Fitting a helical minibinder to a bacterial glyoxalase

How can a small helical protein cover a surface that mixes oily side chains with polar and charged ones? That was the problem posed by this bacterial glyoxalase, whose strands offered aromatic rings and methionines interspersed with histidines and glutamates, bordered by loops and a helix. Covering nonpolar surface generally pays, but covering a polar group costs energy unless something replaces its water.

The target sequence: MIKKVAFFSHRSKDVEQDKRFYGELLGLKLAMNHEDKWIEFDTPEGKTIAIETFSPEGTPPTLALETDDIEAEVARLKSEGVEFRGEIMDNKVCKMAFAIDPSGNTVMLHQIEPARLAQMEAAKEAQS

The starting binder: MSPYQKAAELVMEVVEEFFDENGLGDDQYDRVESIYRMAEIMMQNAFVNGIKPTKDYIKEVLQ

Structure prediction before any mutation:
């Protein structure tokens, strides 16, 4: 089942203008800046909106949706005729699949690896 | 192993080296998770946008 939005990201043409737009004009909290290549803003509900500068020109926004069973979801969507680009990727920290919506947009289906989820929960409990 | 799976493994290899070289661990959870999201976009670029990932490319993105 789709559980939540995992994150959004947008390619930036001008990182300084976009930092002003998201941080000052929209008033979102700057949560992370990795060398102006990947910058995260948090909504008040804790959703991650990122901008990034390393993707090729023209790269469309990314919508990442979290599922609790990516194999079942991909199989079900394929049986309904949904197009996918490639196979489920397994990178040890998550599994991903790339569905194509009826308008031709890519949607990332994302499932966090259970060990990574356990680390996230342990790290939150170890806050000092 | 598919070319997409090989790309994901290469991205993660370089990310893990980056974590080791910069001492990133449990006490920097927010940054580690942010780097993982960055890595996932690099994987998507290889998969959907046809960017062949090389070790040098991935290192340049991560610095």

The binder had 63 residues in three helices, with the second lying across the site. Each variant was made from the best design so far, called the baseline, and compared with it. All structures here were modelled, and every effect on binding was a computer's assessment of the modelled interface, not a measurement.

1. F47T/Y57P was predicted to diminish binding sharply. Binder F47, in the second helix, had rested against target R85, G86, M89 and F98, while binder Y57, in the third, only grazed target F54. The variant could not be placed reliably on the target. Threonine offers less nonpolar surface and proline can break a helix, so either change might have been responsible.

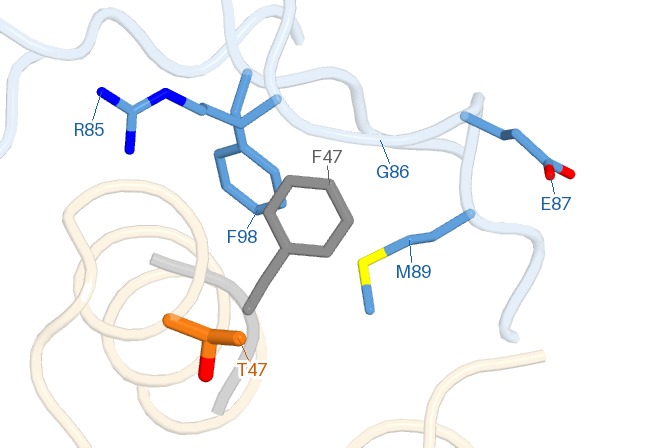
F47T laid onto the earlier design's pose near target R85, M89 and F98, with the old side chain gray, the new one orange and target residues blue. These views use one predicted model apiece and draw its polar contacts as dashes; the text follows the consensus of the predictions, so the two can differ.

2. Y29P left predicted binding about the same. The tyrosine, early in the binder's second helix, had lain against M120, A123 and K124 of the target's helix, and proline kept only A123. These peripheral contacts apparently mattered little, and proline is often tolerated where a helix begins. The baseline stood.

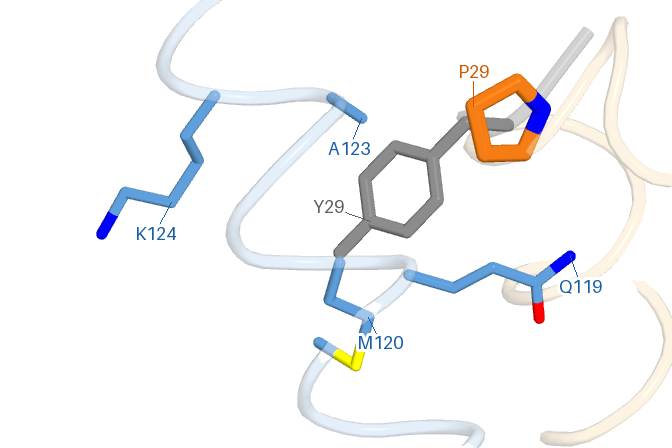
Y29P beside target Q119, M120, A123 and K124.

3. The pair F18Q/V48L was predicted to diminish binding. In the binder's first helix, glutamine gave up the contact F18 had made with target H34. In the second, leucine reached target R85, F98 and T106, where valine had only brushed T106. That extra reach did not rescue the pair, perhaps because the lost phenylalanine also supported the binder's fold.

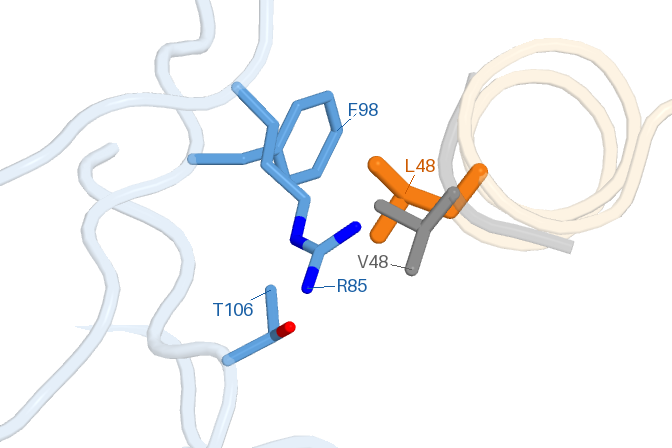
V48L with target R85, F98 and T106.

4. With Q44R/F47H, predicted binding hardly moved. Binder Q44 had hydrogen-bonded to target T62 and touched F98 and M108. Arginine kept the nonpolar contacts and bonded instead to the backbone of target P60 and P61. Histidine retained target R85 and F98 but not G86 or M89, and binder S34 lost its hydrogen bonds. Gains and losses may have cancelled, and neither change was kept.

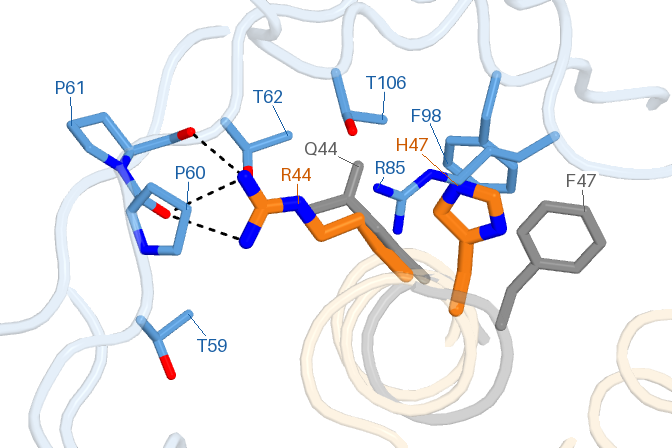
Q44R/F47H among target P60, P61, T62, R85 and F98.

5. E40N/I41Y, in the middle of the second helix, was predicted to diminish binding. Binder E40 had formed a salt bridge with target R116 and a hydrogen bond with H110; neutral asparagine preserved only the latter. Binder I41 had nestled among target F7, W38, F54 and T62, whereas tyrosine left F7 and hydrogen-bonded to target E52. Lost charge, a poorer fit or both could explain the decline.

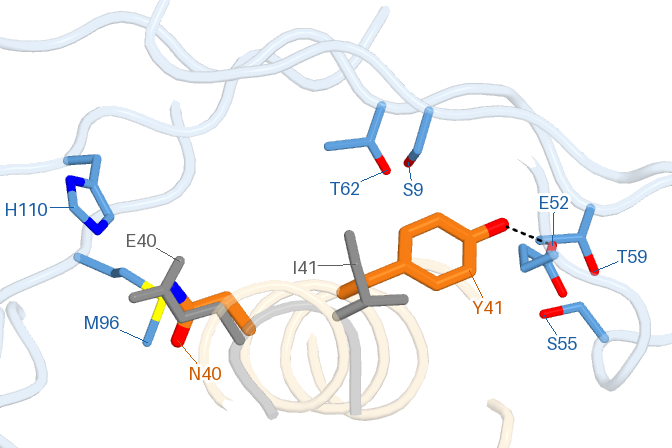
E40N/I41Y near target E52, T62, M96 and H110.

6. R31K/M38I/L62V/Q63S was predicted to boost binding and became the baseline. Lysine at binder position 31 touched target H34, where arginine had touched M32. Isoleucine at 38 kept the methionine's contacts with target W38 and F54 but left H34. At the binder's tail, V62 preserved a backbone hydrogen bond to target H34, and position 63 remained marginal. Elsewhere, binder S2 and D26 gained hydrogen bonds to target E87 and Q119, respectively, while binder S34 lost its own. A less flexible side chain against the aromatic rings may have helped, but no single change could be credited.

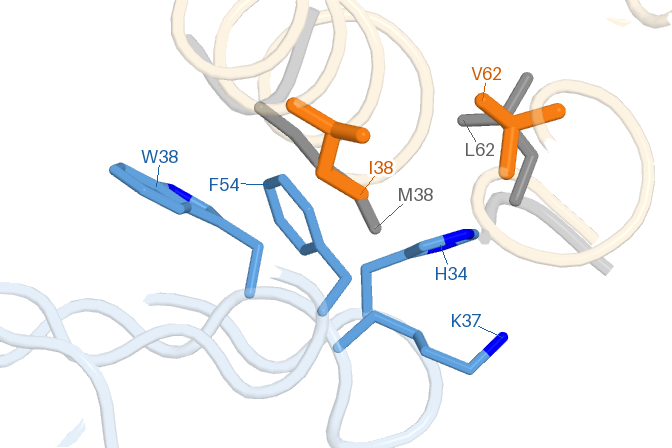
M38I and L62V alongside target H34, K37, W38 and F54.

7. Q5E/N49V was predicted to diminish binding, and the baseline held. Binder Q5, in the first helix, had hydrogen-bonded to the backbone of target D90. Glutamate lost that bond and lay near target E87, and neighboring first-helix contacts fell away. Valine at 49 just skimmed target P60, where asparagine had made no stable contact. Placing an acid beside an acidic loop was a plausible cause, although it was not tested alone.

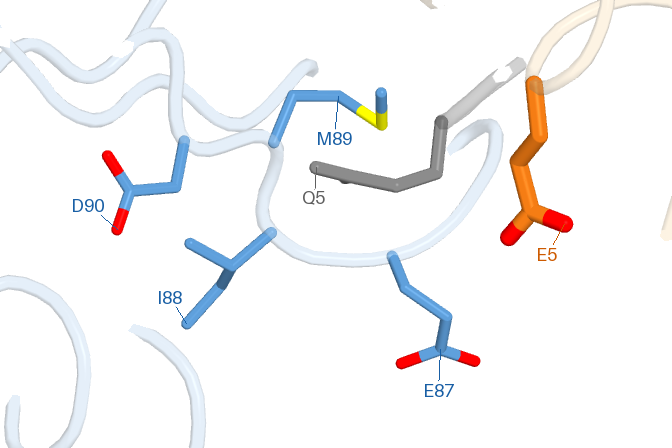
Q5E beside the target loop from E87 to D90.

8. The single change I41N was predicted to diminish binding severely. The binder adopted a different pose, with the asparagine hydrogen-bonded to target N91 and touching M96, away from the F7, W38, F54 and T62 cluster that had held isoleucine. A polar amide poorly replaces a hydrocarbon among aromatic rings, which suggested that I41 helped fix the whole helix in place.

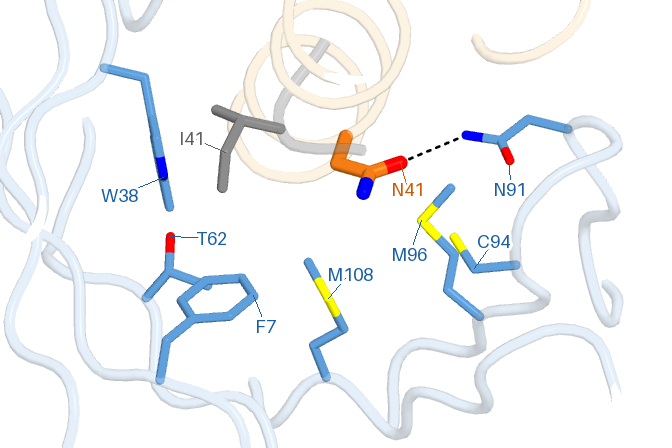
I41N with target F7, W38, N91 and M96.

9. A46V was predicted to diminish binding by a wide margin. Neither residue at this second-helix position made lasting contact with the target, so direct contacts did not explain it. Binder S2 and Q5 did lose their hydrogen bonds, and binder Y36 left target R116. The larger, branched valine may have disturbed the packing between the binder's helices.

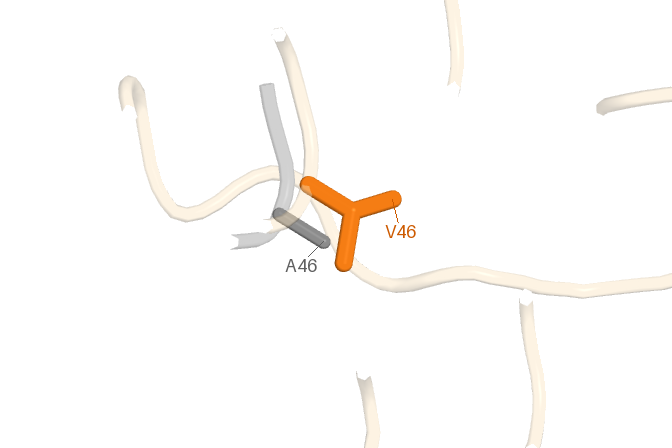
A46V, with no target residue close enough to be drawn.

10. Q44W made no appreciable difference to predicted binding. Like glutamine, tryptophan hydrogen-bonded to target T62 and touched F98 and M108, and it also leaned on T62 and T106. Meanwhile binder S2 lost its bond to target E87, and binder A8 left target M89. There seemed to be room for a large ring here, but no net reward, so glutamine stayed.

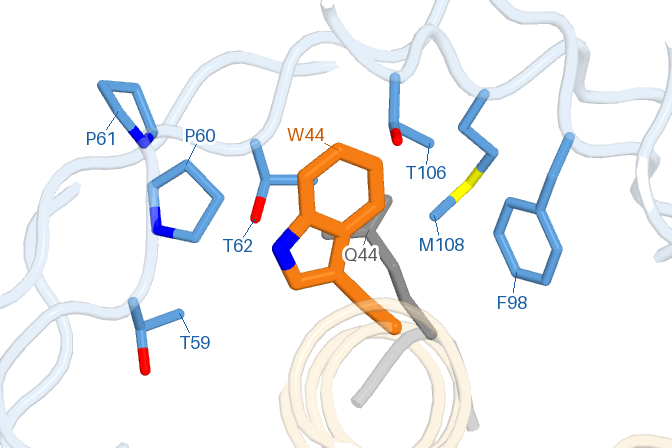
Q44W against target T62, F98, T106 and M108.

11. For S34A/Q44Y, the prediction was diminished binding. Alanine at binder position 34 touched target M32 and H34, where serine had touched H34 and W38. Tyrosine covered much the same surface as tryptophan had, but traded the hydrogen bond with target T62 for one to the P61 backbone. Binder F47 also shifted off target G86 and M89. Since position 44 had accepted other large residues, bulk alone was an unlikely explanation.

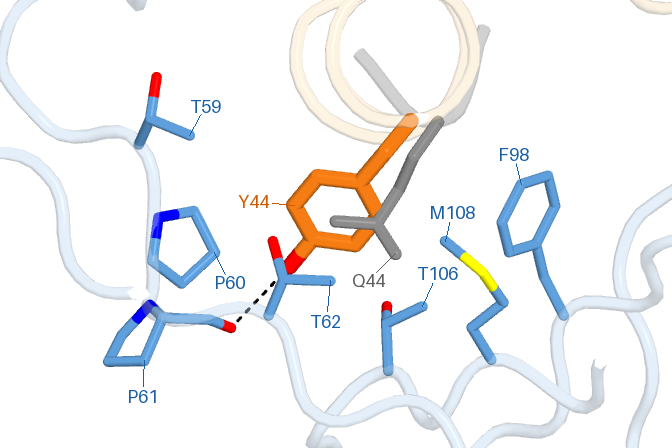
Q44Y near target P61, T62, F98, T106 and M108.

12. I41W was predicted to diminish binding greatly. Tryptophan kept target W38 and F54 but lost F7 and T62, reaching toward E52 and S55 instead. Binder N45 lost its hydrogen bond to target S55, and binder V48 left target F98. Being hydrophobic was evidently not enough: the ring was probably too large for the hollow that isoleucine had filled.

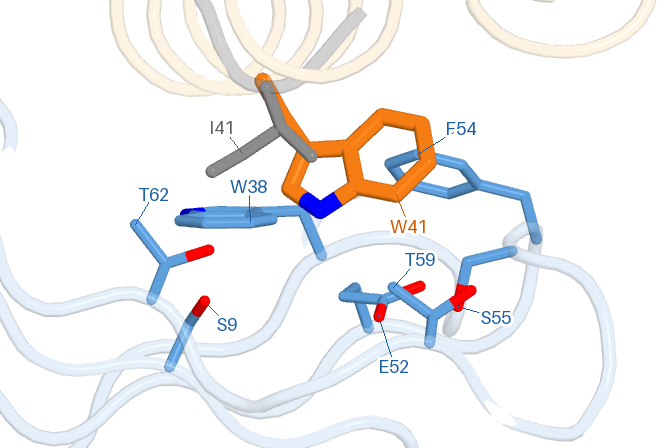
I41W among target W38, E52, F54, S55 and T62.

13. E40Q/Q44I was also predicted to diminish binding steeply. Glutamine at binder position 40 lay against target M96 and M108, with neither the salt bridge to R116 nor the hydrogen bond to H110. Isoleucine at 44 covered target T62, F98, T106 and M108 but had no polar group to offer T62. Both variants that neutralized binder E40 had now fared poorly, hinting that its charge mattered, though each carried a second change.

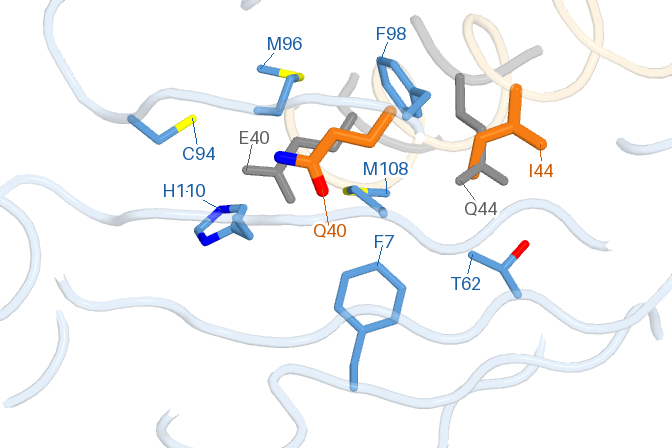
E40Q/Q44I with target T62, M96, F98, M108 and H110.

14. D30L/F47V was predicted to boost binding, and both changes entered the baseline. Binder D30 had touched only target M32, while leucine also reached A123, K124 and Q127 on the target's helix. Valine at 47 kept the phenylalanine's contacts with target M89 and F98 and exchanged G86 for R85. Binder K31 also gained a salt bridge to target E35. Leucine probably suited a methionine and alanine surface better than an acid did, though its share was not isolated. Position 47 evidently did not require a ring.

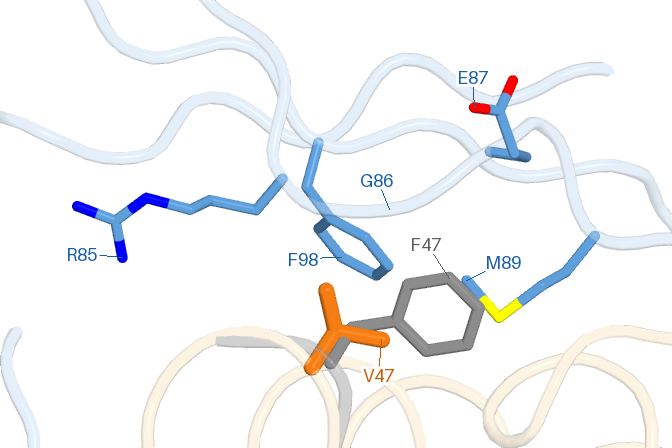
F47V beside target R85, G86, M89 and F98.

15. Predicted binding was essentially unchanged by V15A/S34G, which was not retained. Binder position 15, in the first helix, stayed clear of the target. Serine at 34 had rested on target H34, whereas glycine only skirted M32, H34 and W38. Small contacts came and went elsewhere. The serine side chain appeared dispensable, at least in this combination.

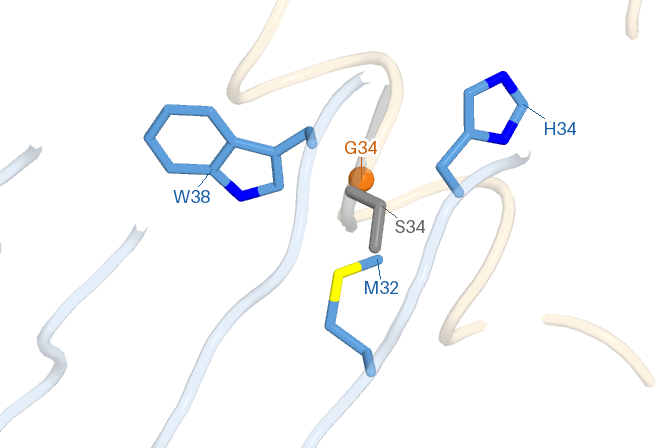
S34G near target M32, H34 and W38.

16. A7L was predicted to boost binding and joined the baseline. Neither alanine nor leucine at this first-helix position held any contact with the target, although binder S34 now touched target W38 and binder Q44 touched target T106. The benefit was presumably indirect, perhaps through better packing within the binder.

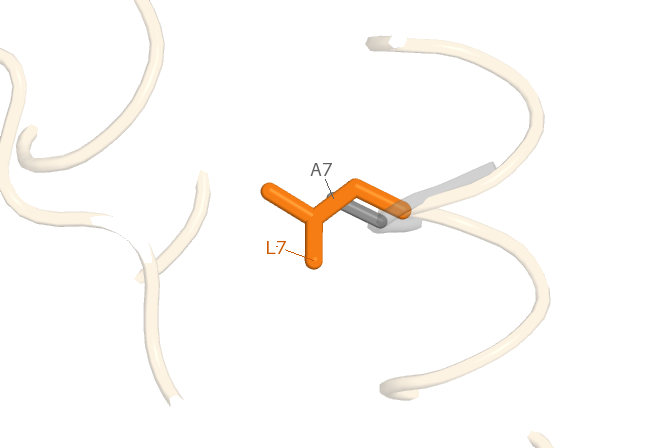
A7L, with no target residue near enough to be shown.

17. D26R/I35Q/I41F/N45T was predicted to diminish binding drastically. Binder position 26, in a loop, stayed only loosely near target Q119, and Q35 hydrogen-bonded to target H34, which isoleucine had simply rested against. Phenylalanine at 41 lost target F7 and spread toward E52 and S55, while threonine at 45 gave up the hydrogen bond to S55. Blame could not be divided, but every aromatic residue tried at 41 had lost F7, consistent with a hollow too tight for a ring.

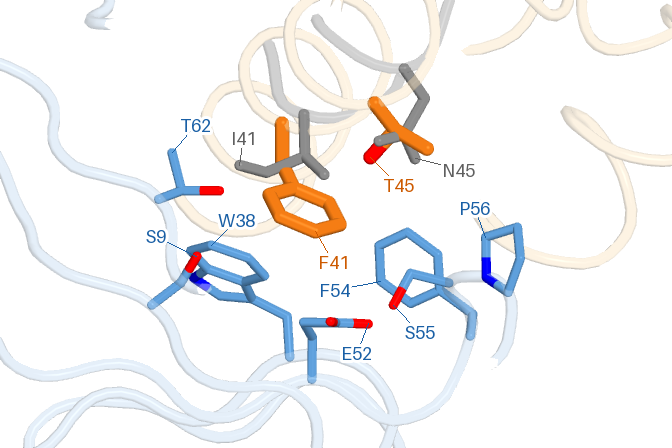
I41F and N45T by target W38, E52, F54, S55 and T62.

18. Q44F/N49V came out level with the baseline in predicted binding and was set aside. Phenylalanine lost the hydrogen bond to target T62 but spread over P60, P61 and T62 while keeping F98 and T106. Valine at 49 touched target T59, where asparagine had been free, and binder V47 and V48 each shed some packing. Broader nonpolar coverage may have offset these losses, so the T62 bond did not appear essential.

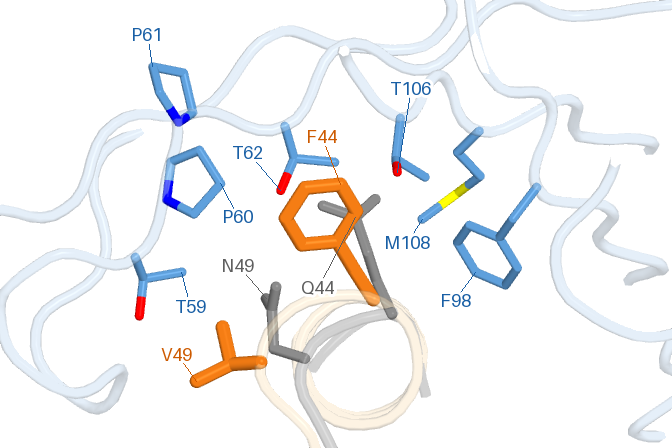
Q44F/N49V along target T59, P60, P61, T62 and F98.

The best design overall was variant 16, carrying A7L/D30L/R31K/M38I/F47V/L62V/Q63S. It was predicted to bind far better than the starting design, and its interface was modelled with confidence.

Its sequence: MSPYQKLAELVMEVVEEFFDENGLGDDQYLKVESIYRIAEIMMQNAVVNGIKPTKDYIKEVVS

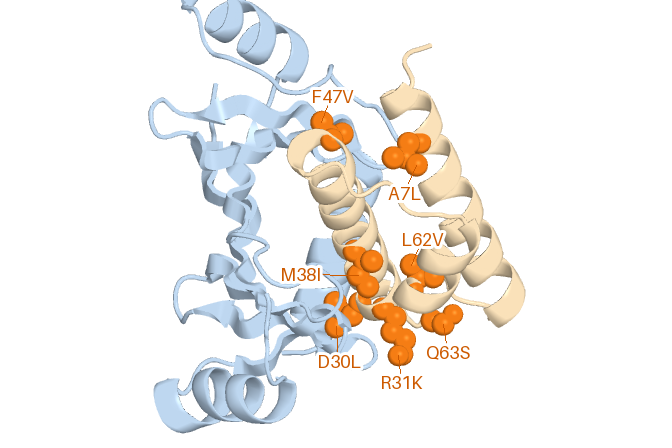
The final complex, with the target pale blue, the binder pale orange and side chains that differ from the start as orange spheres.

What, then, did this target want? The predictions favored a helix anchored by a compact hydrophobic residue, binder I41, among target F7, W38, F54 and T62. Beside it, they appeared to favor an acid at binder position 40, paired with target R116 and H110. Aliphatic residues extended the interface in the best design: binder I38 on target W38 and F54, V47 on M89 and F98, V48 on F98 and T106, and L30 between M32 and the target's helix. Binder Q5 and N45 supplied hydrogen bonds to the target's D90 backbone and S55, respectively. Position 44 accepted several side chains without improving on glutamine, and position 29 was forgiving.

The predictions argued most clearly against a polar or aromatic residue at binder position 41 and against valine at 46. With less certainty, they discouraged neutralizing binder E40 or placing an acid at position 5. Away from the interface, they favored leucine at 7 and alanine at 46, suggesting that the binder's own packing deserved as much care as the face it showed the target.